Side-chain changes in a nanobody modelled against a phage head-tail adapter protein

The starting design is a 118-residue nanobody (VHH) that lies across several strands and adjoining loops of its target, a phage head-tail adapter protein from Paenibacillus. All structures and binding outcomes are computational predictions, not measured or tested by experiment.

Target: MLHFMQQSCTIRRLKVTWDEYNSPTSEEWITLGKVRSRWRRKQFQALGPDANGAKHQVRERYRLYLPLWADIQAGDLVYAQHDPEPFEVSASCRIGTSHKEVEVERVRSL

Starting design: EVQLQASGGGLVQPGGSLRLSCAASGIISIIHVMSWYRQAPGKQREVVATITLLGTPNYQDSVEGRFTISRDMAKNTVYLQMNSLKPEDTAVYFCNAVTLTLEPEHYWGQGTQVTVSS

Modelled complex:
Amino acid sequence: MLHFMQQSCTIRRLKVTWDEYNSPTSEEWITLGKVRSRWRRKQFQALGPDANGAKHQVRERYRLYLPLWADIQAGDLVYAQHDPEPFEVSASCRIGTSHKEVEVERVRSL
Amino acid sequence: EVQLQASGGGLVQPGGSLRLSCAASGIISIIHVMSWYRQAPGKQREVVATITLLGTPNYQDSVEGRFTISRDMAKNTVYLQMNSLKPEDTAVYFCNAVTLTLEPEHYWGQGTQVTVSS
């Protein structure tokens, strides 16, 4: 099953820490681990200059294929291999017989 | 350099409303998370609300249902609509922006005072 998933990705999740009175004290983005993945581009959309007018921004959407055991949920961040700019998981979409599929999206500067 | 400019604080009576805004400028990379924190006198700074790039919000229990965080990606601006304000909401409110390109980096704005008193 993992043979067509040729690249690893890293998954990071927000963990909010609360004190004993249920008051949140910090936000941490914890690394859940690396998993094998396959990426299928769904959309690449130019958005024009950023808010400062200096650099062009693009929106990218991919369908991401992961092993069934991958721990992933909406709101998680996914880093493609060798790419420091993460994607956000937009929603848990589909669990197949041999894999999971999620949709991921990011906006980045060129 | 990233700069955050917060505004909208003030003095209101209990039950009143305020809307905070915070605009980010000078960004080299995409801001992945924007948040509001607050700090009351003698207390530690605490997370009030967060919002992700795709608009997923999270709230501290004490404000859920009363506060709404929102984000305008085109303006790199985060808002906090504060309704049904209580005296315990009195604090200096700070906006925070996080880039998650490899190492998490936090950027902070100047605080804006919110005072809720009769």

Numbering is sequential along each chain and follows no antibody scheme. Residues belong to the binder unless assigned to the target. In CDR1, I30 rests on target V107 and R108, V33 meets target W29, and H32 and S35 hydrogen-bond to target E85 and E27, respectively. CDR2 holds target E88 through T52 and the backbone of L54. In CDR3, L100 lies against target W29 and L77, while framework residues V47 and Q60 lean on target P24. Each trial modifies the best design so far, called the template, and is compared with it.

1. H32N+L100A+T101G shortens three side chains. H32 bonds to target E85 and touches target P86, L100 covers target W29 and L77, and T101 grazes target P84 and E85. The variant ranks lower than the starting design and cannot be placed reliably on the target. Lost nonpolar surface and a more flexible CDR3 are plausible causes.

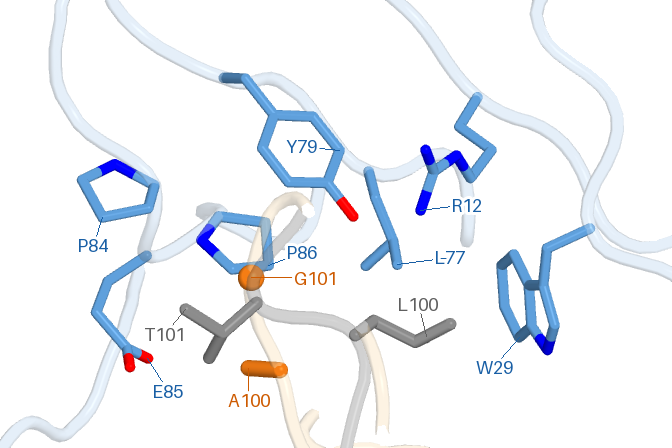
L100A+T101G laid onto the template's pose, with old side chains in gray, new ones in orange and target residues, including W29, L77 and P84, in blue. In every panel, a dashed line is a polar contact in that particular model; a bond that most other predictions lack is treated as absent in the text.

2. I30Q+T52H replaces the isoleucine on target V107 and R108 and the threonine bonded to target E88. The pair is predicted to impair binding. No dependable pose emerges, but glutamine is more polar than isoleucine, and a histidine ring may be unable to reproduce threonine's compact hydrogen bond.

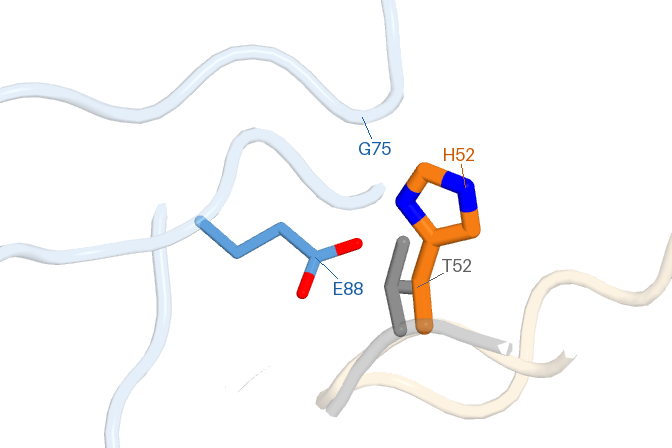
T52H beside target G75 and E88.

3. In T50S+T101P, the first threonine sits against target E27 and the second skims target P84 and E85. This design underperforms in silico, and its contacts are uncertain. Serine gives up a methyl group, while proline removes a backbone NH and could distort CDR3.

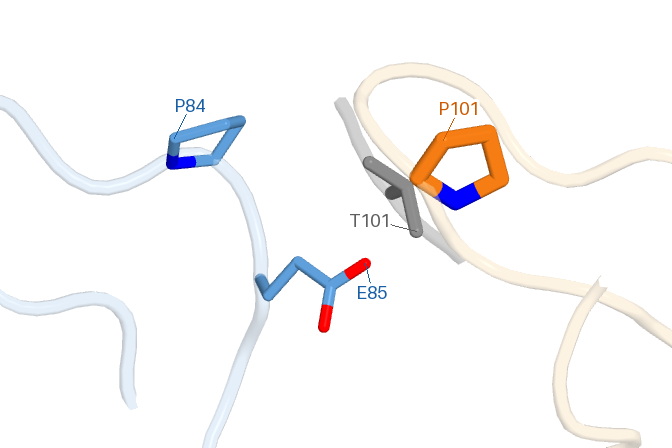
T101P near target P84 and E85.

4. G26S+L53H alters a glycine whose backbone bonds to target N52 and a leucine at the edge of target E88 and V107. Predicted affinity decreases, and the model settles on no clear arrangement. CDR1 may need glycine's backbone freedom, or position 53 may disfavor a polar ring.

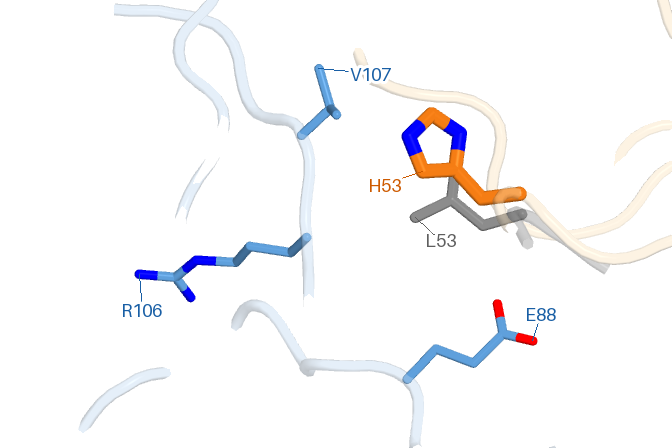
L53H with target E88, R106 and V107.

5. L54Y+L100F makes two leucines aromatic. L54 lies on target E88 and E105, and L100 on target W29 and L77. The variant ranks lower, without a trustworthy pose. Both sites also make backbone hydrogen bonds, to target E88 and Y79 respectively, which larger rings might push out of reach.

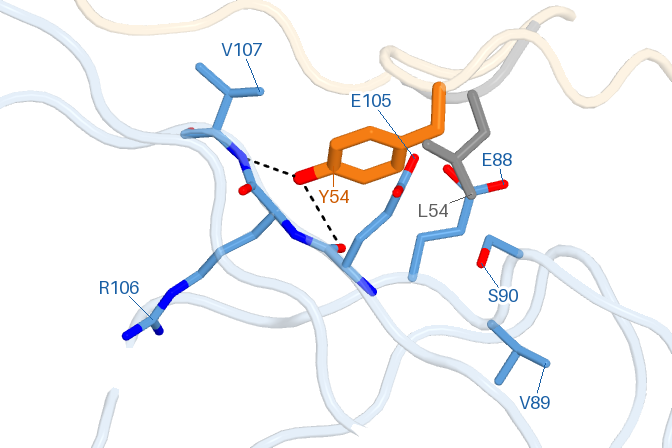
L54Y among target E88, S90 and E105.

6. I30F+T50R+L54K acts on I30 at target V107 and R108, T50 at target E27, and L54 at target E88 and E105. The combination is predicted to impair binding, and its placement is unresolved. Positive charges look complementary to these glutamates, but the long side chains, or the new ring, may not fit.

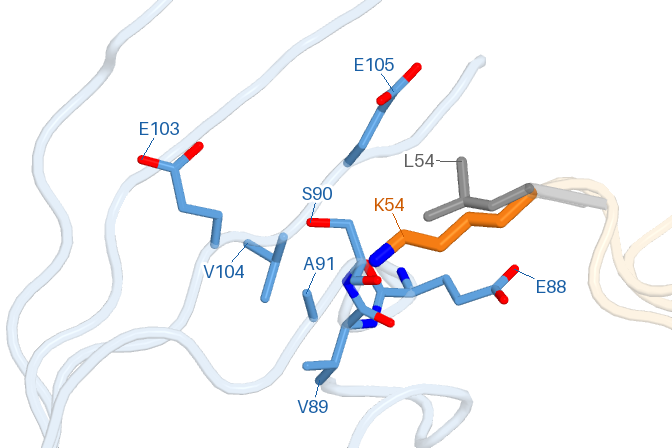
L54K overlaid on the template's pose, near target E88, E103 and E105.

7. L102V+P104R changes CDR3 where L102 meets target P84 and P104 brushes target R12. It underperforms the template in silico. With no reliable structure, the cause is conjectural: the new arginine could repel target R12, and losing proline could loosen the loop.

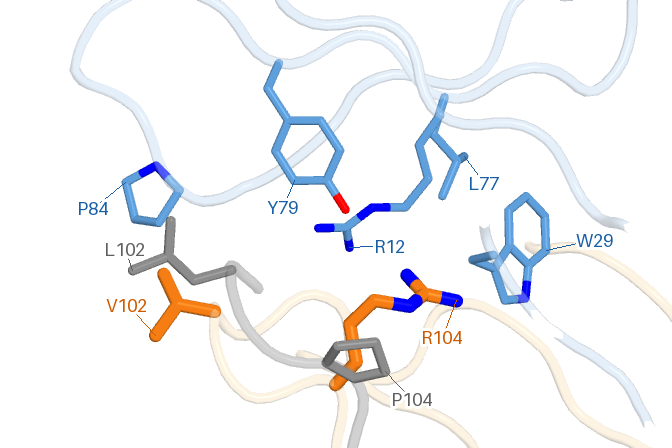
L102V+P104R superposed on the template's pose, with target R12, W29 and P84.

8. I28T+T56N+L100V touches all three CDRs. I28 has no persistent partner, T56 only just reaches target E88, and L100 rests on target W29 and L77. Predicted affinity increases greatly, and this design becomes the template. N56 now hydrogen-bonds to target E88, V100 keeps leucine's packing partners and the backbone bond to target Y79, and T28 grazes target K55. Elsewhere, V47 gains contact with target W18, P104 with target W29, and the I27 backbone with target N52. The added amide bond and a more compact residue 100 may seat the binder better, although their contributions cannot be separated.

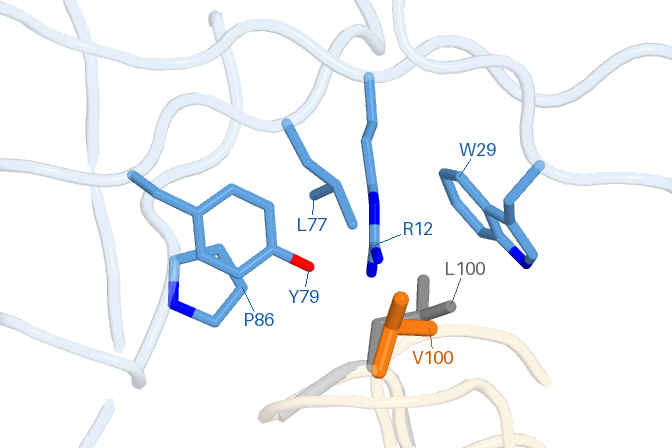
L100V against target W29, L77 and Y79.

9. L54I+N96R+V98R replaces L54, which lies along target E88, S90 and E105, and two CDR3 residues that lightly touch target E27. The modelled interface deteriorates sharply. R98 forms a salt bridge with target E27, while R96 stays marginal. I54 keeps its packing partners, but positions 53 and 54 both lose their backbone bonds to target E88. L102 also releases target R12, and I30 leaves target V107. The new charge pair apparently cannot repay these losses.

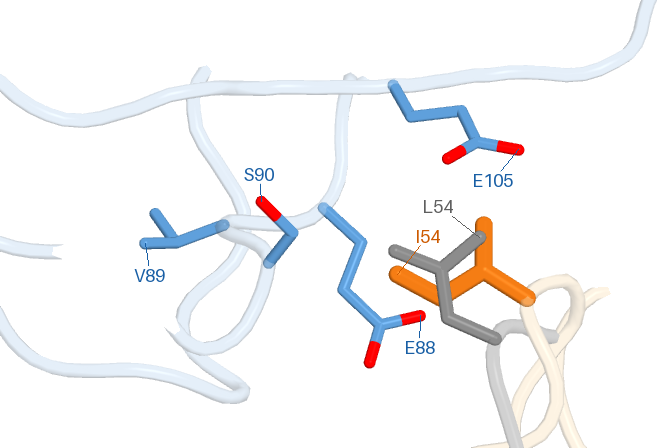
L54I alongside target E88, S90 and E105.

10. I30S+L53F+V100A involves I30 on target V107 and R108, L53 with its backbone bond to target E88, and V100 on target W29 and L77. The result ranks lower. F53 keeps the bond and adds packing on target R106 and V107, but S30 has no lasting contact. A100 retains its backbone bond to target Y79 and touches target P86, while H32 shifts from that proline to target W29 and L77. The smaller side chains probably leave the surface less well filled.

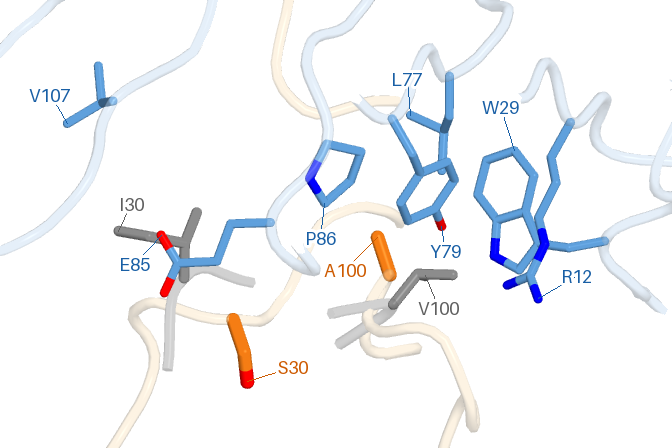
V100A and I30S with target W29, L77, P86 and V107.

11. I30Q+L53R+L54S puts polar residues in place of the isoleucine on target V107 and R108 and both leucines whose backbones hold target E88. Predicted affinity decreases steeply, and no credible pose is found. Those backbone bonds may depend on nonpolar side chains to position and shelter them.

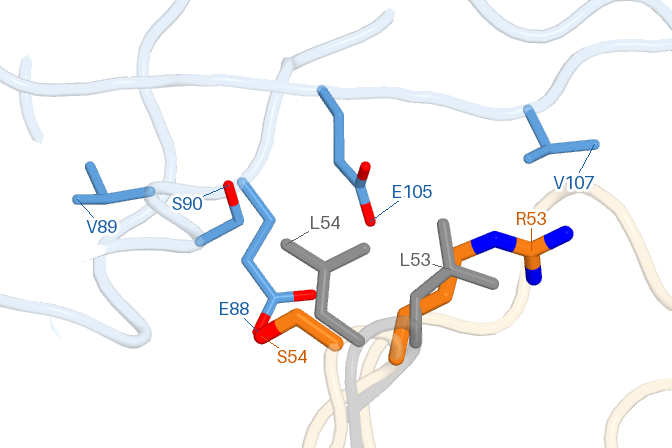
L53R+L54S near target E88, S90, E105 and V107.

12. I30N+T52Y+L53V changes the contact with target V107 and R108, along with two residues bonded to target E88. The design underperforms by a wide margin in silico, and its geometry is uncertain. Tyrosine carries its hydroxyl much farther from the backbone than threonine does and may crowd CDR2, while asparagine is probably a poor substitute for isoleucine's packing.

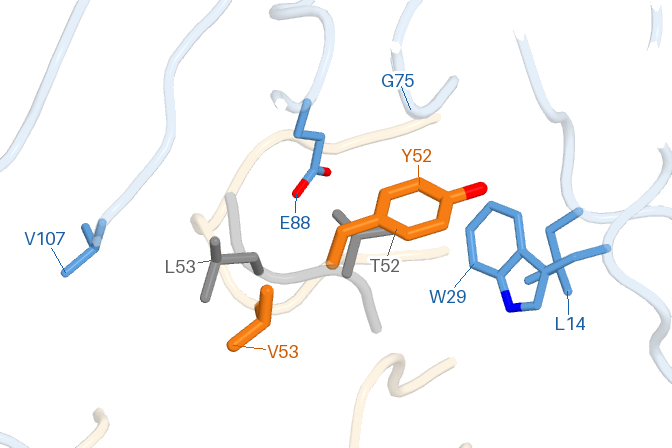
T52Y+L53V with target L14, W29, E88 and V107.

13. I30P+N58Q+V100L alters residues resting on the target at V107 and R108, at W18, and at W29 and L77, respectively. It ranks far lower and yields no firm placement. This is consistent with a preference for valine over the original leucine, but proline in CDR1 or the longer amide at 58 could also be responsible.

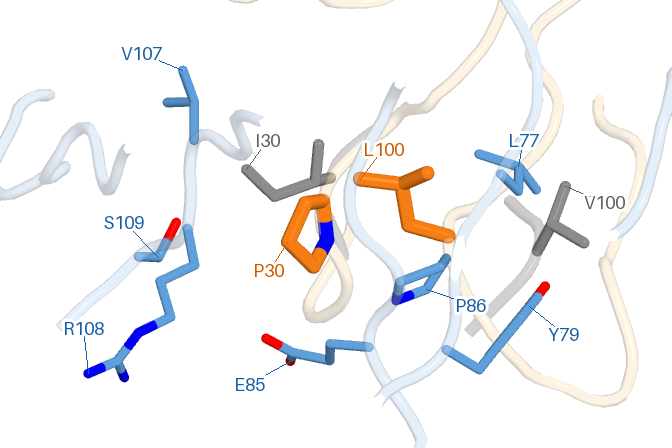
V100L and I30P beside target L77, Y79, V107 and R108.

14. T50N+Y59F modifies two loosely engaged CDR2 residues: T50 skims target L14, V16 and E27, and Y59 brushes target W18. The pair is predicted to improve binding and is carried forward. N50 hydrogen-bonds to target E27, whereas F59 has no regular partner. V47 also reaches target E27, and L102 gains a backbone-to-backbone bond with target P84. Asparagine's extra reach is the most visible explanation, though F59 may help indirectly.

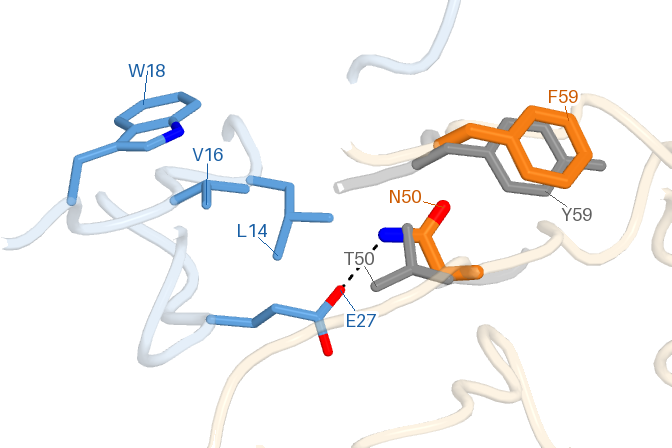
T50N+Y59F with target L14, V16, W18 and E27.

15. N58K+F59Y adds a positive charge and restores the tyrosine, at positions that make no sustained contact with the target in this template. Predicted affinity decreases greatly. Neither new residue engages the target either, so the contacts do not explain the result.

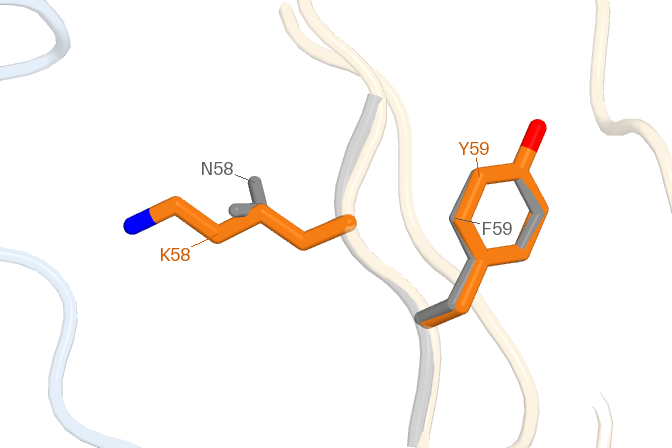
N58K+F59Y, with no target residue near enough to draw.

16. N50I+N58K exchanges the asparagine bonded to target E27 and the unengaged asparagine at 58. The modelled interface improves, and the template takes both changes. I50 gives up the hydrogen bond but packs against target L14, V16, W18 and E27, and K58 lies on target W18. H106 gains contact with target E27 as V47 loses it. Covering this largely hydrophobic patch seems worth more than the polar bond. N58K also appears in trial 15, so its effect may depend on its neighbors or be outweighed by them.

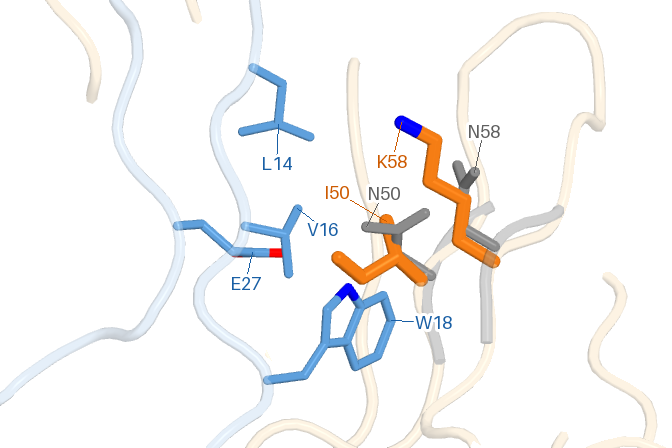
N50I+N58K against target L14, V16, W18 and E27.

17. N96Q+T101S+P104N lies wholly in CDR3. N96 grazes target E27, T101 touches target P84 and bonds to target E85, and P104 rests on target W29. The variant ranks far lower, with no interpretable pose. Removing threonine's methyl group and proline's ring could cost both packing and loop rigidity.

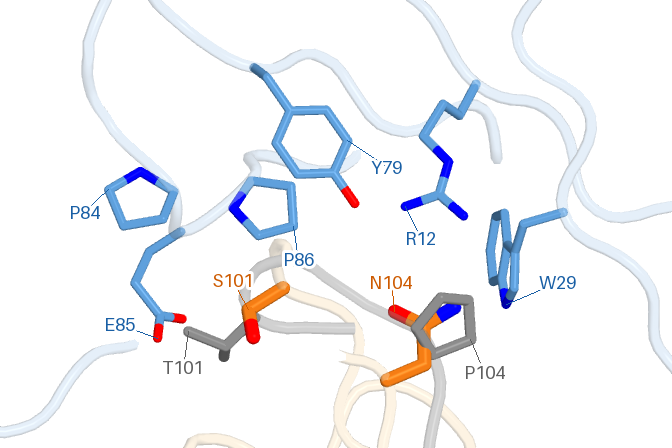
T101S+P104N near target W29, P84 and E85.

18. L53R+V100G replaces the leucine against target R106 and the valine on target W29 and L77. It is predicted to impair binding severely. R53 keeps the backbone bond to target E88 but no longer packs on target R106, perhaps through charge repulsion. G100 disengages, losing even the backbone bond to target Y79. I30 also leaves target E85 and R108, and H32 loses its bond to target E85, suggesting that the disturbance spreads to CDR1.

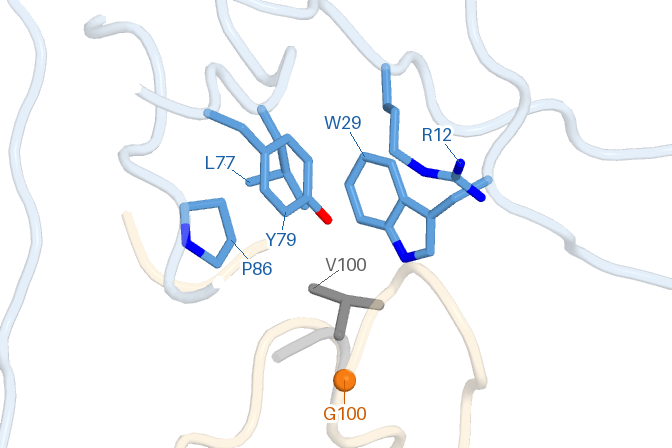
V100G with target W29, L77 and Y79.

The best design overall comes from trial 16 and carries I28T+T50I+T56N+N58K+Y59F+L100V. It far outperforms the starting design in silico, and its interface is predicted with confidence.

Final design: EVQLQASGGGLVQPGGSLRLSCAASGITSIIHVMSWYRQAPGKQREVVAIITLLGNPKFQDSVEGRFTISRDMAKNTVYLQMNSLKPEDTAVYFCNAVTVTLEPEHYWGQGTQVTVSS

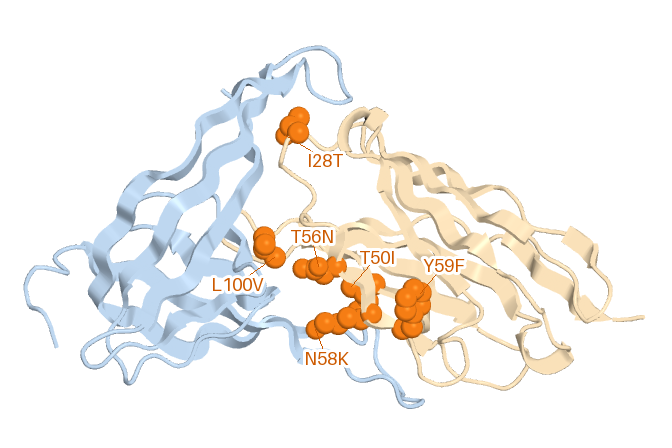
The final complex, with the target in pale blue, the binder in pale orange and side chains that differ from the start as orange spheres.

The predictions favor a binder that combines aliphatic packing with neutral hydrogen-bond donors for the target's glutamates. Because every trial combines changes, preferences at single positions remain inferences. Isoleucine at 50 suits the patch formed by target L14, V16 and W18. Valine at 100 suits target W29 and L77, being large enough to reach both while its backbone bonds to target Y79. Isoleucine at 30 covers target V107 and R108, and every variant replacing it ranks lower.

Target E88 is the polar center of the modelled interface, favoring small donors at T52 and N56 together with the backbones of L53 and L54, both best kept as leucine. H32 and T101 serve target E85, and S35 serves target E27. L102 and P104 hold CDR3 against target P84 and W29, respectively.

The predictions disfavor aromatic rings at 52 to 54, polar residues at 30, either shrinking or enlarging V100, and replacing T101 or P104. They also argue against adding positive charge simply because glutamates are near: every variant that introduces arginine ranks lower, even one that forms a salt bridge, and the one new lysine retained lies against a tryptophan.